# Reshaping a minibinder against a MarR family regulator

The target is a MarR family winged helix-turn-helix transcriptional regulator from Rhodobacterales.

Target sequence: MSSRKSRIWDAGLDHERRRWPFFWISQVNEAYMRALERRIKPIGIDAPRWRAMMSLYEEDYLSISEIAELSAVKLNTTTKVVQRMIADGLVTTRVRPTDGRVTEVCLTAEGNRLRALAVKEAAFVFEASFGKVPVEDMDRMNALLAGVLEDLRKL

Starting binder: GRYRITVTLTHELAEDPVDYTITVAGVTLTVTFTDNGDGTWTATVTGIFDIDVAPSKEEAAAYEIAADIQDEVEDRYPEFNDPRAELIIEIEKL

Predicted starting complex, target first:
């Protein structure tokens, strides 16, 4: 383990940054977010709102803590995003039926409408970037990244 | 309207905390810590606030106060800003 970390460190820092997978992960994510932000800014959605909206994609009701965890955004940032979305009529809240101390967040009709517009823009960015990638390569990449993420969360 | 706002944060802390006071929206509040016995601590802050805005804006204003309380606690104990920390915000109109 120690020897393996040393080899990656040496290779990644001195001459072969492109062999360091986090180089590509960082660059791809930055480029993706820049492209998406340019397209969703005109409809009033910034990157933090986009992440919160997508966290609510498969689960209609989530606490602020759950949104923060799913979006990998700091908890305080997530609270402020939700507060501003409440102010703009994009989300509403309710008391969680199974735990009366927990407040859950849900998109309003207007919030859902704006998310649908943003999803169309995200689909354009996806097609422009991953549209030529075969499904099997995509599936393998997703599996590798998921495994790496699981290992990182143990630290 | 008049609201009771409670912010509760739970996470591991590097050092044992000490209760302290903060000021949010002109109200002096105590941050009270509970030792959960498993390396985690719960910070609890409760205050009563007069929110002087249009009724349709009161909920958003209450969440703004809650976020400000959270900011004050996180500024002193940054471990609570971890996305895996548990946050509970309770807002009650009195």
């Amino acid at each position: 383990m120690s020897s393996r970390k040393s080899r990656i460190w040496d290779a990644g820092l001195d001459h072969e940054r492109r062999r360091w997978p986090f180089f590509w992960i960082s660059q791809v994510n930055e480029a993706y977010m820049r492209a998406l932000e340019r397209r969703i800014k005109p409809i009033g959605i910034d990157a933090p709102r986009w992440r919160a909206m997508m966290s609510l994609y498969e689960e209609d009701y989530l606490s602020i803590s759950e949104i923060a965890e799913l979006s990998a955004v700091k908890l305080n940032t997530t609270t402020k995003v939700v507060q501003r979305m409440i102010a703009d009529g994009l989300v509403t809240t309710r008391v969680r039926p199974t735990d009366g101390r927990v407040t859950e967040v849900c998109l309003t009709a207007e919030g859902n409408r704006l998310r649908a517009l943003a999803v169309k823009e995200a689909a354009f960015v996806f097609e422009a970037s991953f549209g030529k990638v075969p499904v099997e390569d995509m599936d393998r990449m997703n599996a590798l990244l998921a495994g790496v993420l699981e290992d990182l969360r143990k630290l | 309207g008049r609201y009771r706002i409670t912010v509760t944060l739970t996470h591991e802390l590097a050092e044992d905390p000490v209760d302290y006071t903060i000021t949010v929206a002109g109200v002096t509040l105590t941050v009270t810590f509970t030792d959960n016995g498993d390396g985690t601590w719960t910070a609890t802050v409760t205050g009563i606030f007069d929110i002087d805005v249009a009724p349709s804006k009161e909920e958003a204003a209450a969440y703004e106060i809650a976020a400000d309380i959270q900011d004050e606690v996180e500024d002193r104990y940054p471990e609570f800003n971890d996305p895996r920390a548990e946050l509970i915000i309770e807002i009650e109109k009195l």

All structures and outcomes here were computed, and none was measured by experiment.

## Round 1: Glu64Asp/Pro83Ile

Glu64Asp/Pro83Ile seemed, in the prediction, to hurt binding. The binder's helical Glu64 had rested against target Gln83, and its loop residue Pro83 against target Ala68 and Val73. The variant could not be placed reliably, so either the shorter acid or the loss of proline's rigidity may have been responsible.

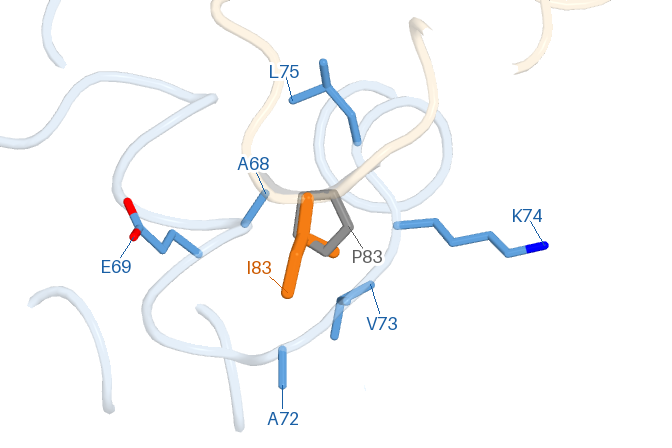
Pro83Ile near target Ala68 and Val73, with the old side chain gray, the new one orange and target residues blue. Each close-up shows one of several predicted models, with close polar atoms joined by dashes; a bond that most other predictions lack is treated as absent in the text.

## Round 2: Glu86Tyr

With Glu86Tyr, predicted affinity held steady. This binder strand position had only grazed target Ser65, and the ring added just glancing contacts with Asp99 and Val102. The backbone hydrogen bond between binder Asn81 and target Leu75 dropped out, and the starting sequence remained the working design.

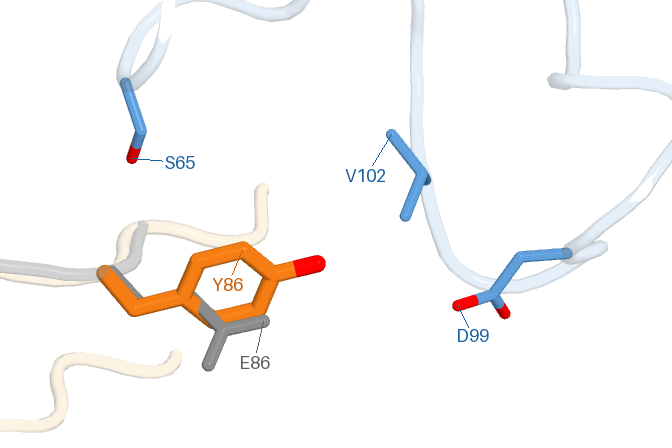
Glu86Tyr beside target Ser65, Asp99 and Val102.

## Round 3: Glu59Asp/Leu87Met

When Glu59Asp/Leu87Met went into the working design, modelled binding weakened. The binder's helical Glu59 had lain against target Ile86 and hydrogen-bonded to Thr93, while its strand residue Leu87 nestled against target Ile64 and Leu75. Aspartate might have fallen short, or methionine fitted less snugly, but no dependable complex emerged to tell these apart.

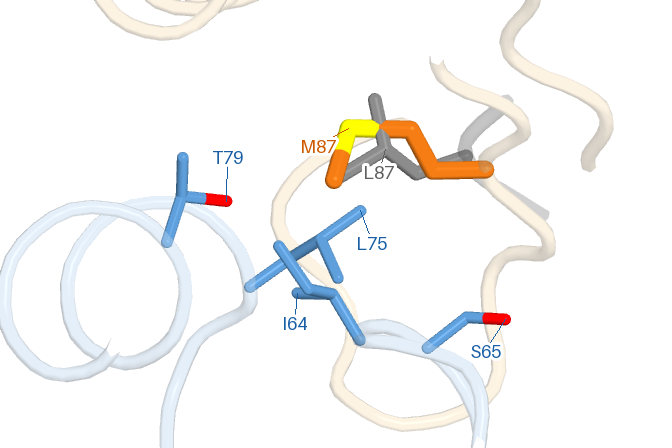
Leu87Met with target Ile64, Ser65, Leu75 and Thr79.

## Round 4: Asn81Ile

The Asn81Ile swap was predicted to hurt binding. From its binder loop, Asn81 had contacted target Lys74 and Asn76 and hydrogen-bonded to the backbone of Leu75 and Asn76. Isoleucine has no amide to offer that backbone, a plausible explanation, although the variant's placement was too uncertain to confirm it.

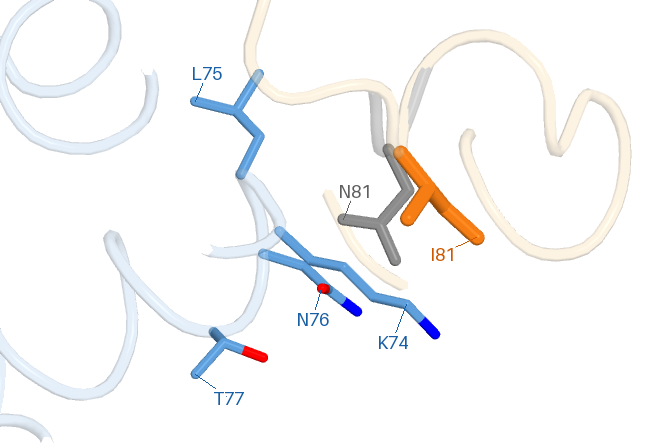
Asn81Ile next to target Lys74, Leu75 and Asn76.

## Round 5: Tyr63Met

Tyr63Met appeared to help binding in the model, and gave the new working design. On the binder helix, tyrosine had touched target Gln83, Ile86 and Thr93; methionine kept the first two and exchanged Thr93 for Ile64. A flexible, greasy chain probably suited this largely hydrophobic patch better than a rigid ring.

Nearby, binder Glu59 gained hydrogen bonds to target Thr92 and the Thr93 backbone. Binder Arg84 lost touch with target Glu69, and binder Ala85 lost its backbone hydrogen bond to target Ser65.

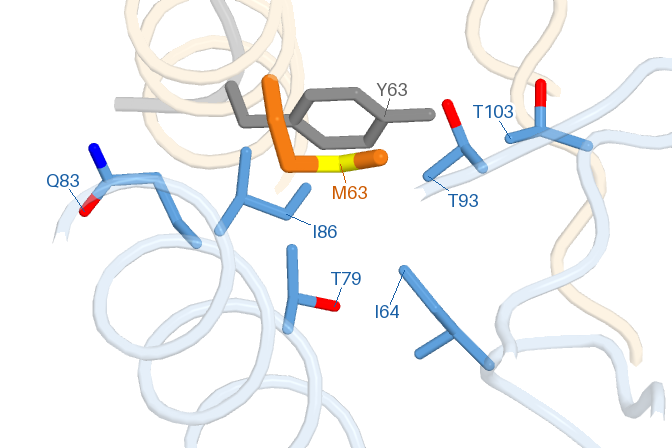
Tyr63Met among target Ile64, Gln83, Ile86 and Thr93.

## Round 6: Ala85Asn

For Ala85Asn, computed affinity stayed about level. Alanine in this binder loop had brushed target Ser65 and Leu75, whereas asparagine settled against Leu75. The amide found no hydrogen-bond partner on the target, perhaps why it brought nothing, and alanine was kept.

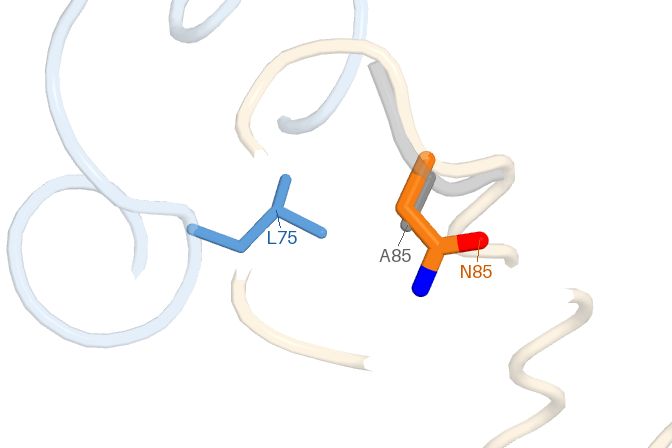
Ala85Asn beside target Leu75.

## Round 7: Leu87Phe

Introducing Leu87Phe left predicted binding essentially unchanged. The ring met target Ile64 and Leu75 as leucine had, suggesting room for a larger hydrophobe. However, the residue's backbone hydrogen bond to target Ser65 disappeared, as did bonds from binder Gln70 and the Asn81 main chain to the target's Leu75 backbone. Leucine stayed.

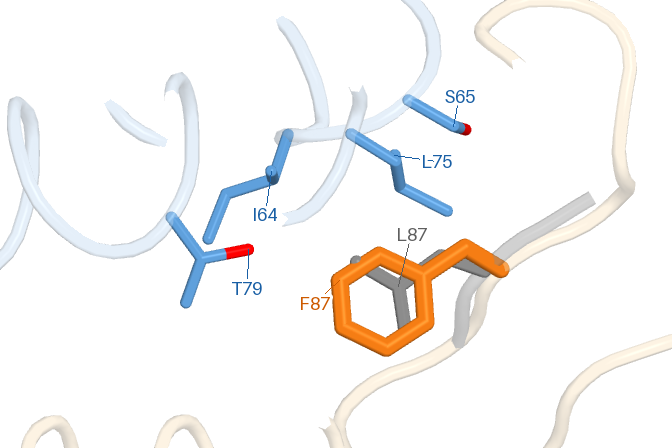
Leu87Phe against target Ile64 and Leu75.

## Round 8: Glu59Asn

The Glu59Asn swap lowered modelled affinity and was dropped. Asparagine still contacted target Ile86 and hydrogen-bonded to Thr93, but lost Thr92 and the Thr93 backbone, probably for want of reach. Backbone hydrogen bonds from binder Ala60 to target Gln83 and from binder Asn81 to target Leu75 also went.

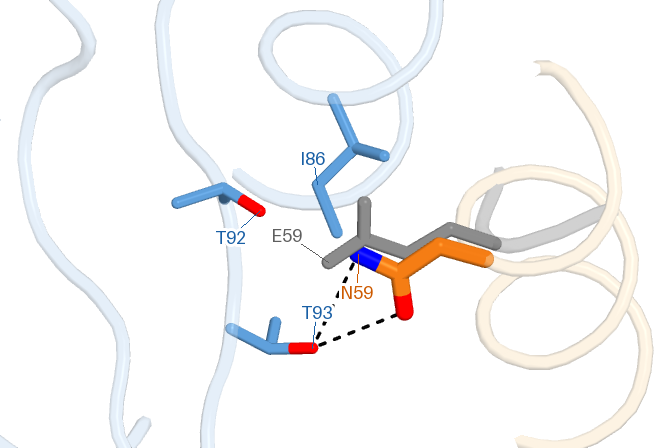
Glu59Asn facing target Ile86, Thr92 and Thr93.

## Round 9: Ala14Asp

Ala14Asp seemed not to matter for predicted binding and was not kept. Neither residue in this binder loop made lasting contact with the target. The main-chain bond between binder Asn81 and target Leu75 vanished again, with no evident structural link to the swap.

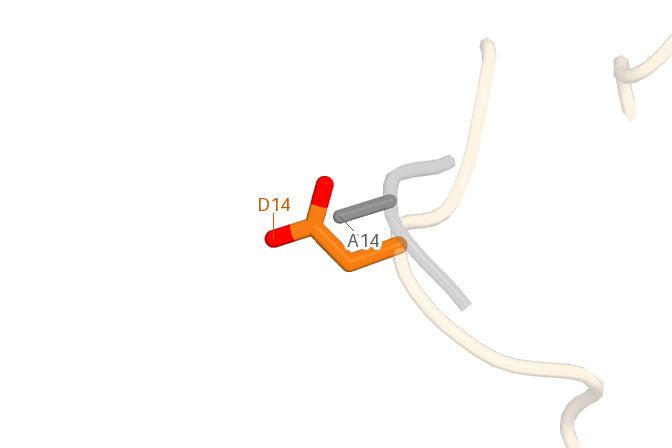
Ala14Asp, with no target residue near enough to draw.

## Round 10: Glu59Lys/Arg84Asn

With Glu59Lys/Arg84Asn, expected affinity was maintained, and the working design stood. Lysine gave up glutamate's packing against target Ile86 and Thr92 and its bond to the Thr93 side chain, but still hydrogen-bonded to Thr92 and the Thr93 backbone. That hinted that length mattered more than charge, though the second swap clouded the comparison.

Binder Asn84 skimmed target Glu69, where arginine no longer had a stable contact. Binder Ala85 regained its bond to target Ser65, while binder Asn81 lost its main-chain bond to target Leu75.

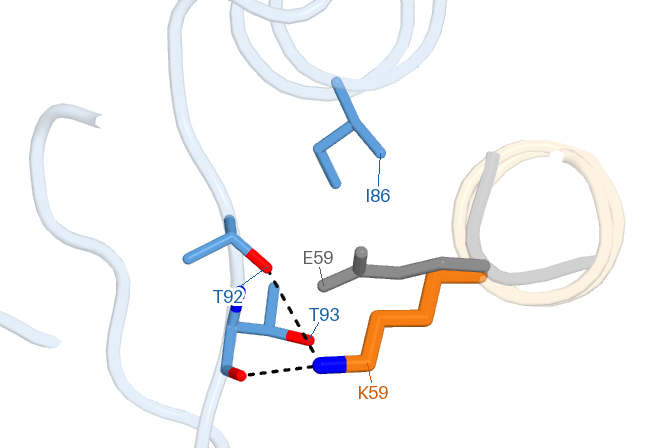
Glu59Lys near target Ile86, Thr92 and Thr93.

## Round 11: Ala67Leu/Leu87Gln

When Ala67Leu/Leu87Gln was introduced, predicted binding fell sharply. The binder's helical Ala67 had sat just within reach of target Thr79, so leucine may have crowded it. Glutamine, meanwhile, put a polar group where Leu87 had met the target's hydrophobic Ile64 and Leu75. No trustworthy arrangement was found, and neither swap could be blamed alone.

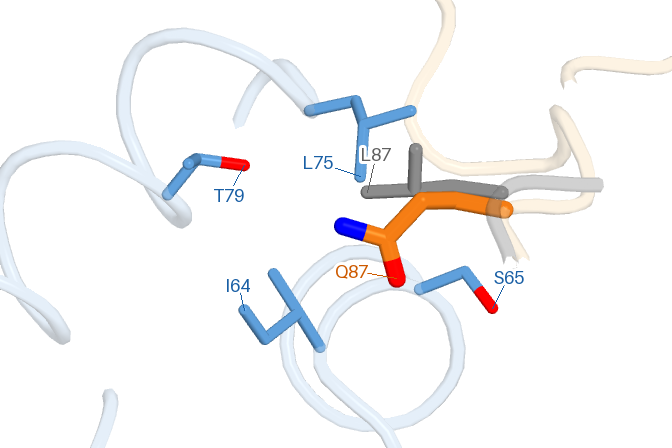
Leu87Gln near target Ile64 and Leu75.

## Round 12: Ile89Val

The Ile89Val swap hurt computed binding and was discarded. Both residues tied the binder strand to target Thr103 through backbone hydrogen bonds, and the variant even gained a bond from binder Glu74 to target Asn76. The contacts did not explain the loss.

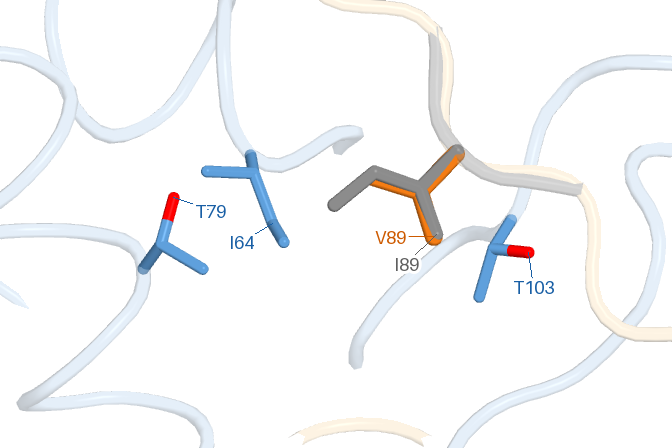
Ile89Val with target Ile64, Thr79 and Thr103.

## Round 13: Glu74Val

Glu74Val looked helpful for modelled binding and joined the working design. Glutamate on the binder helix had lightly touched target Leu75 and Asn76; valine grazed only Asn76, and binder Gln70 lost its bond to the target's Leu75 backbone. Removing a poorly partnered charge may have helped, but the contacts offered no clear reason.

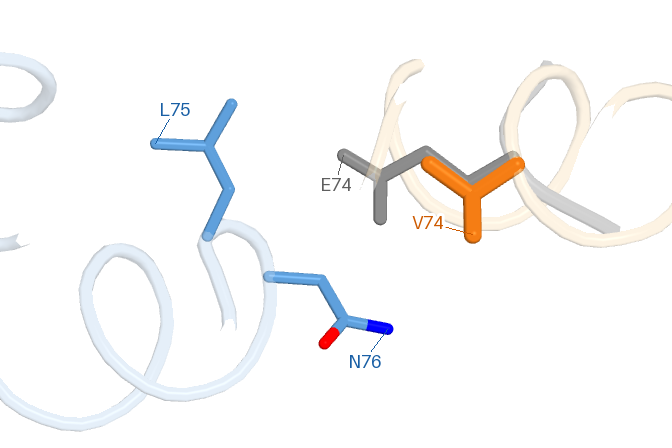
Glu74Val beside target Leu75 and Asn76.

## Round 14: Met63Phe

With Met63Phe, predicted affinity worsened, so methionine stayed. Phenylalanine retained target Ile64, Gln83 and Ile86 and added Thr79, Val82 and Thr93. Touching more of the target evidently did not mean fitting better: as with tyrosine, a stiff ring seemed less suitable here than methionine.

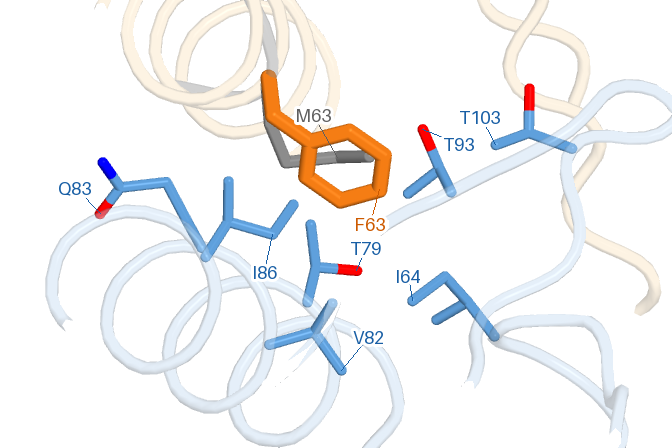
Met63Phe among target Ile64, Thr79, Val82, Gln83, Ile86 and Thr93.

## Round 15: Glu64Lys/Gln70Ile

Putting Glu64Lys/Gln70Ile into the working design improved predicted binding, and both helix swaps were kept. Lysine leaned on target Gln83 as glutamate had. Isoleucine preserved glutamine's packing against target Asn76 and Thr79 but gave up the hydrogen bond to Thr79.

Binder Glu59, Val74 and Pro83 gained packing against target Thr93, Asn76 and Ala72, respectively. The interface may have settled more closely, though neither swap was tested alone.

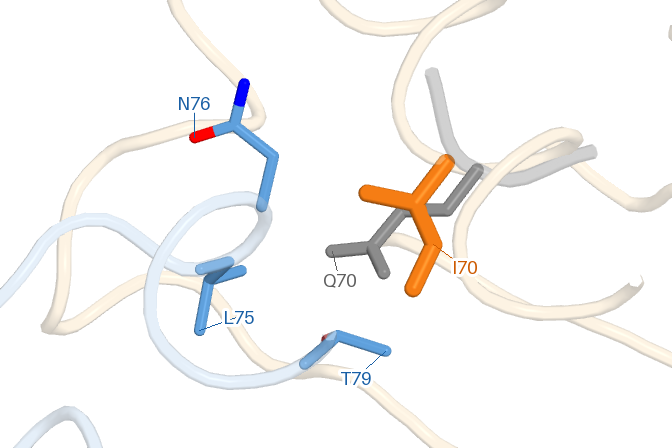
Gln70Ile with target Leu75, Asn76 and Thr79.

## What this target wants from a binder

The best design carried Tyr63Met/Glu64Lys/Gln70Ile/Glu74Val and was predicted to bind far better than the start, with a confidently modelled interface.

Final binder: GRYRITVTLTHELAEDPVDYTITVAGVTLTVTFTDNGDGTWTATVTGIFDIDVAPSKEEAAAMKIAADIIDEVVDRYPEFNDPRAELIIEIEKL

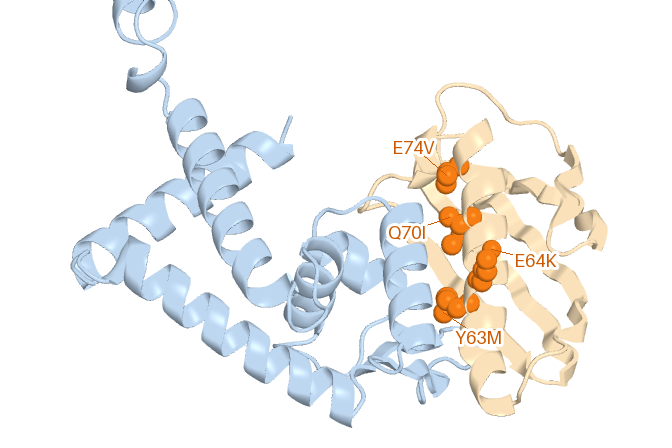
The final complex, with the target pale blue, the binder pale orange and side chains that differ from the start as orange spheres.

Along the binder helix, the predictions favor a long polar side chain at 59 to reach target Thr92 and Thr93, and flexible methionine at 63 against target Ile64, Gln83 and Ile86. They favor valine over glutamate at 74 and, as a pair, Lys64 and Ile70. Binder Ala60 against target Ile86 and Ala87, and the salt bridge from binder Asp71 to target Lys80, also carried the interface but were never varied.

In the binder's loop and strand, the predictions favor Asn81 for the target backbone at Leu75 and Asn76, leucine or phenylalanine at 87 for target Ile64 and Leu75, and isoleucine at 89, whose backbone pairs with target Thr103.

They argue against a short side chain at binder position 59, an aromatic ring at 63, isoleucine at 81 and valine at 89. Enlarging Ala67, making 87 polar, shortening 64 and replacing Pro83 also warrant caution, although each fared poorly only alongside another swap.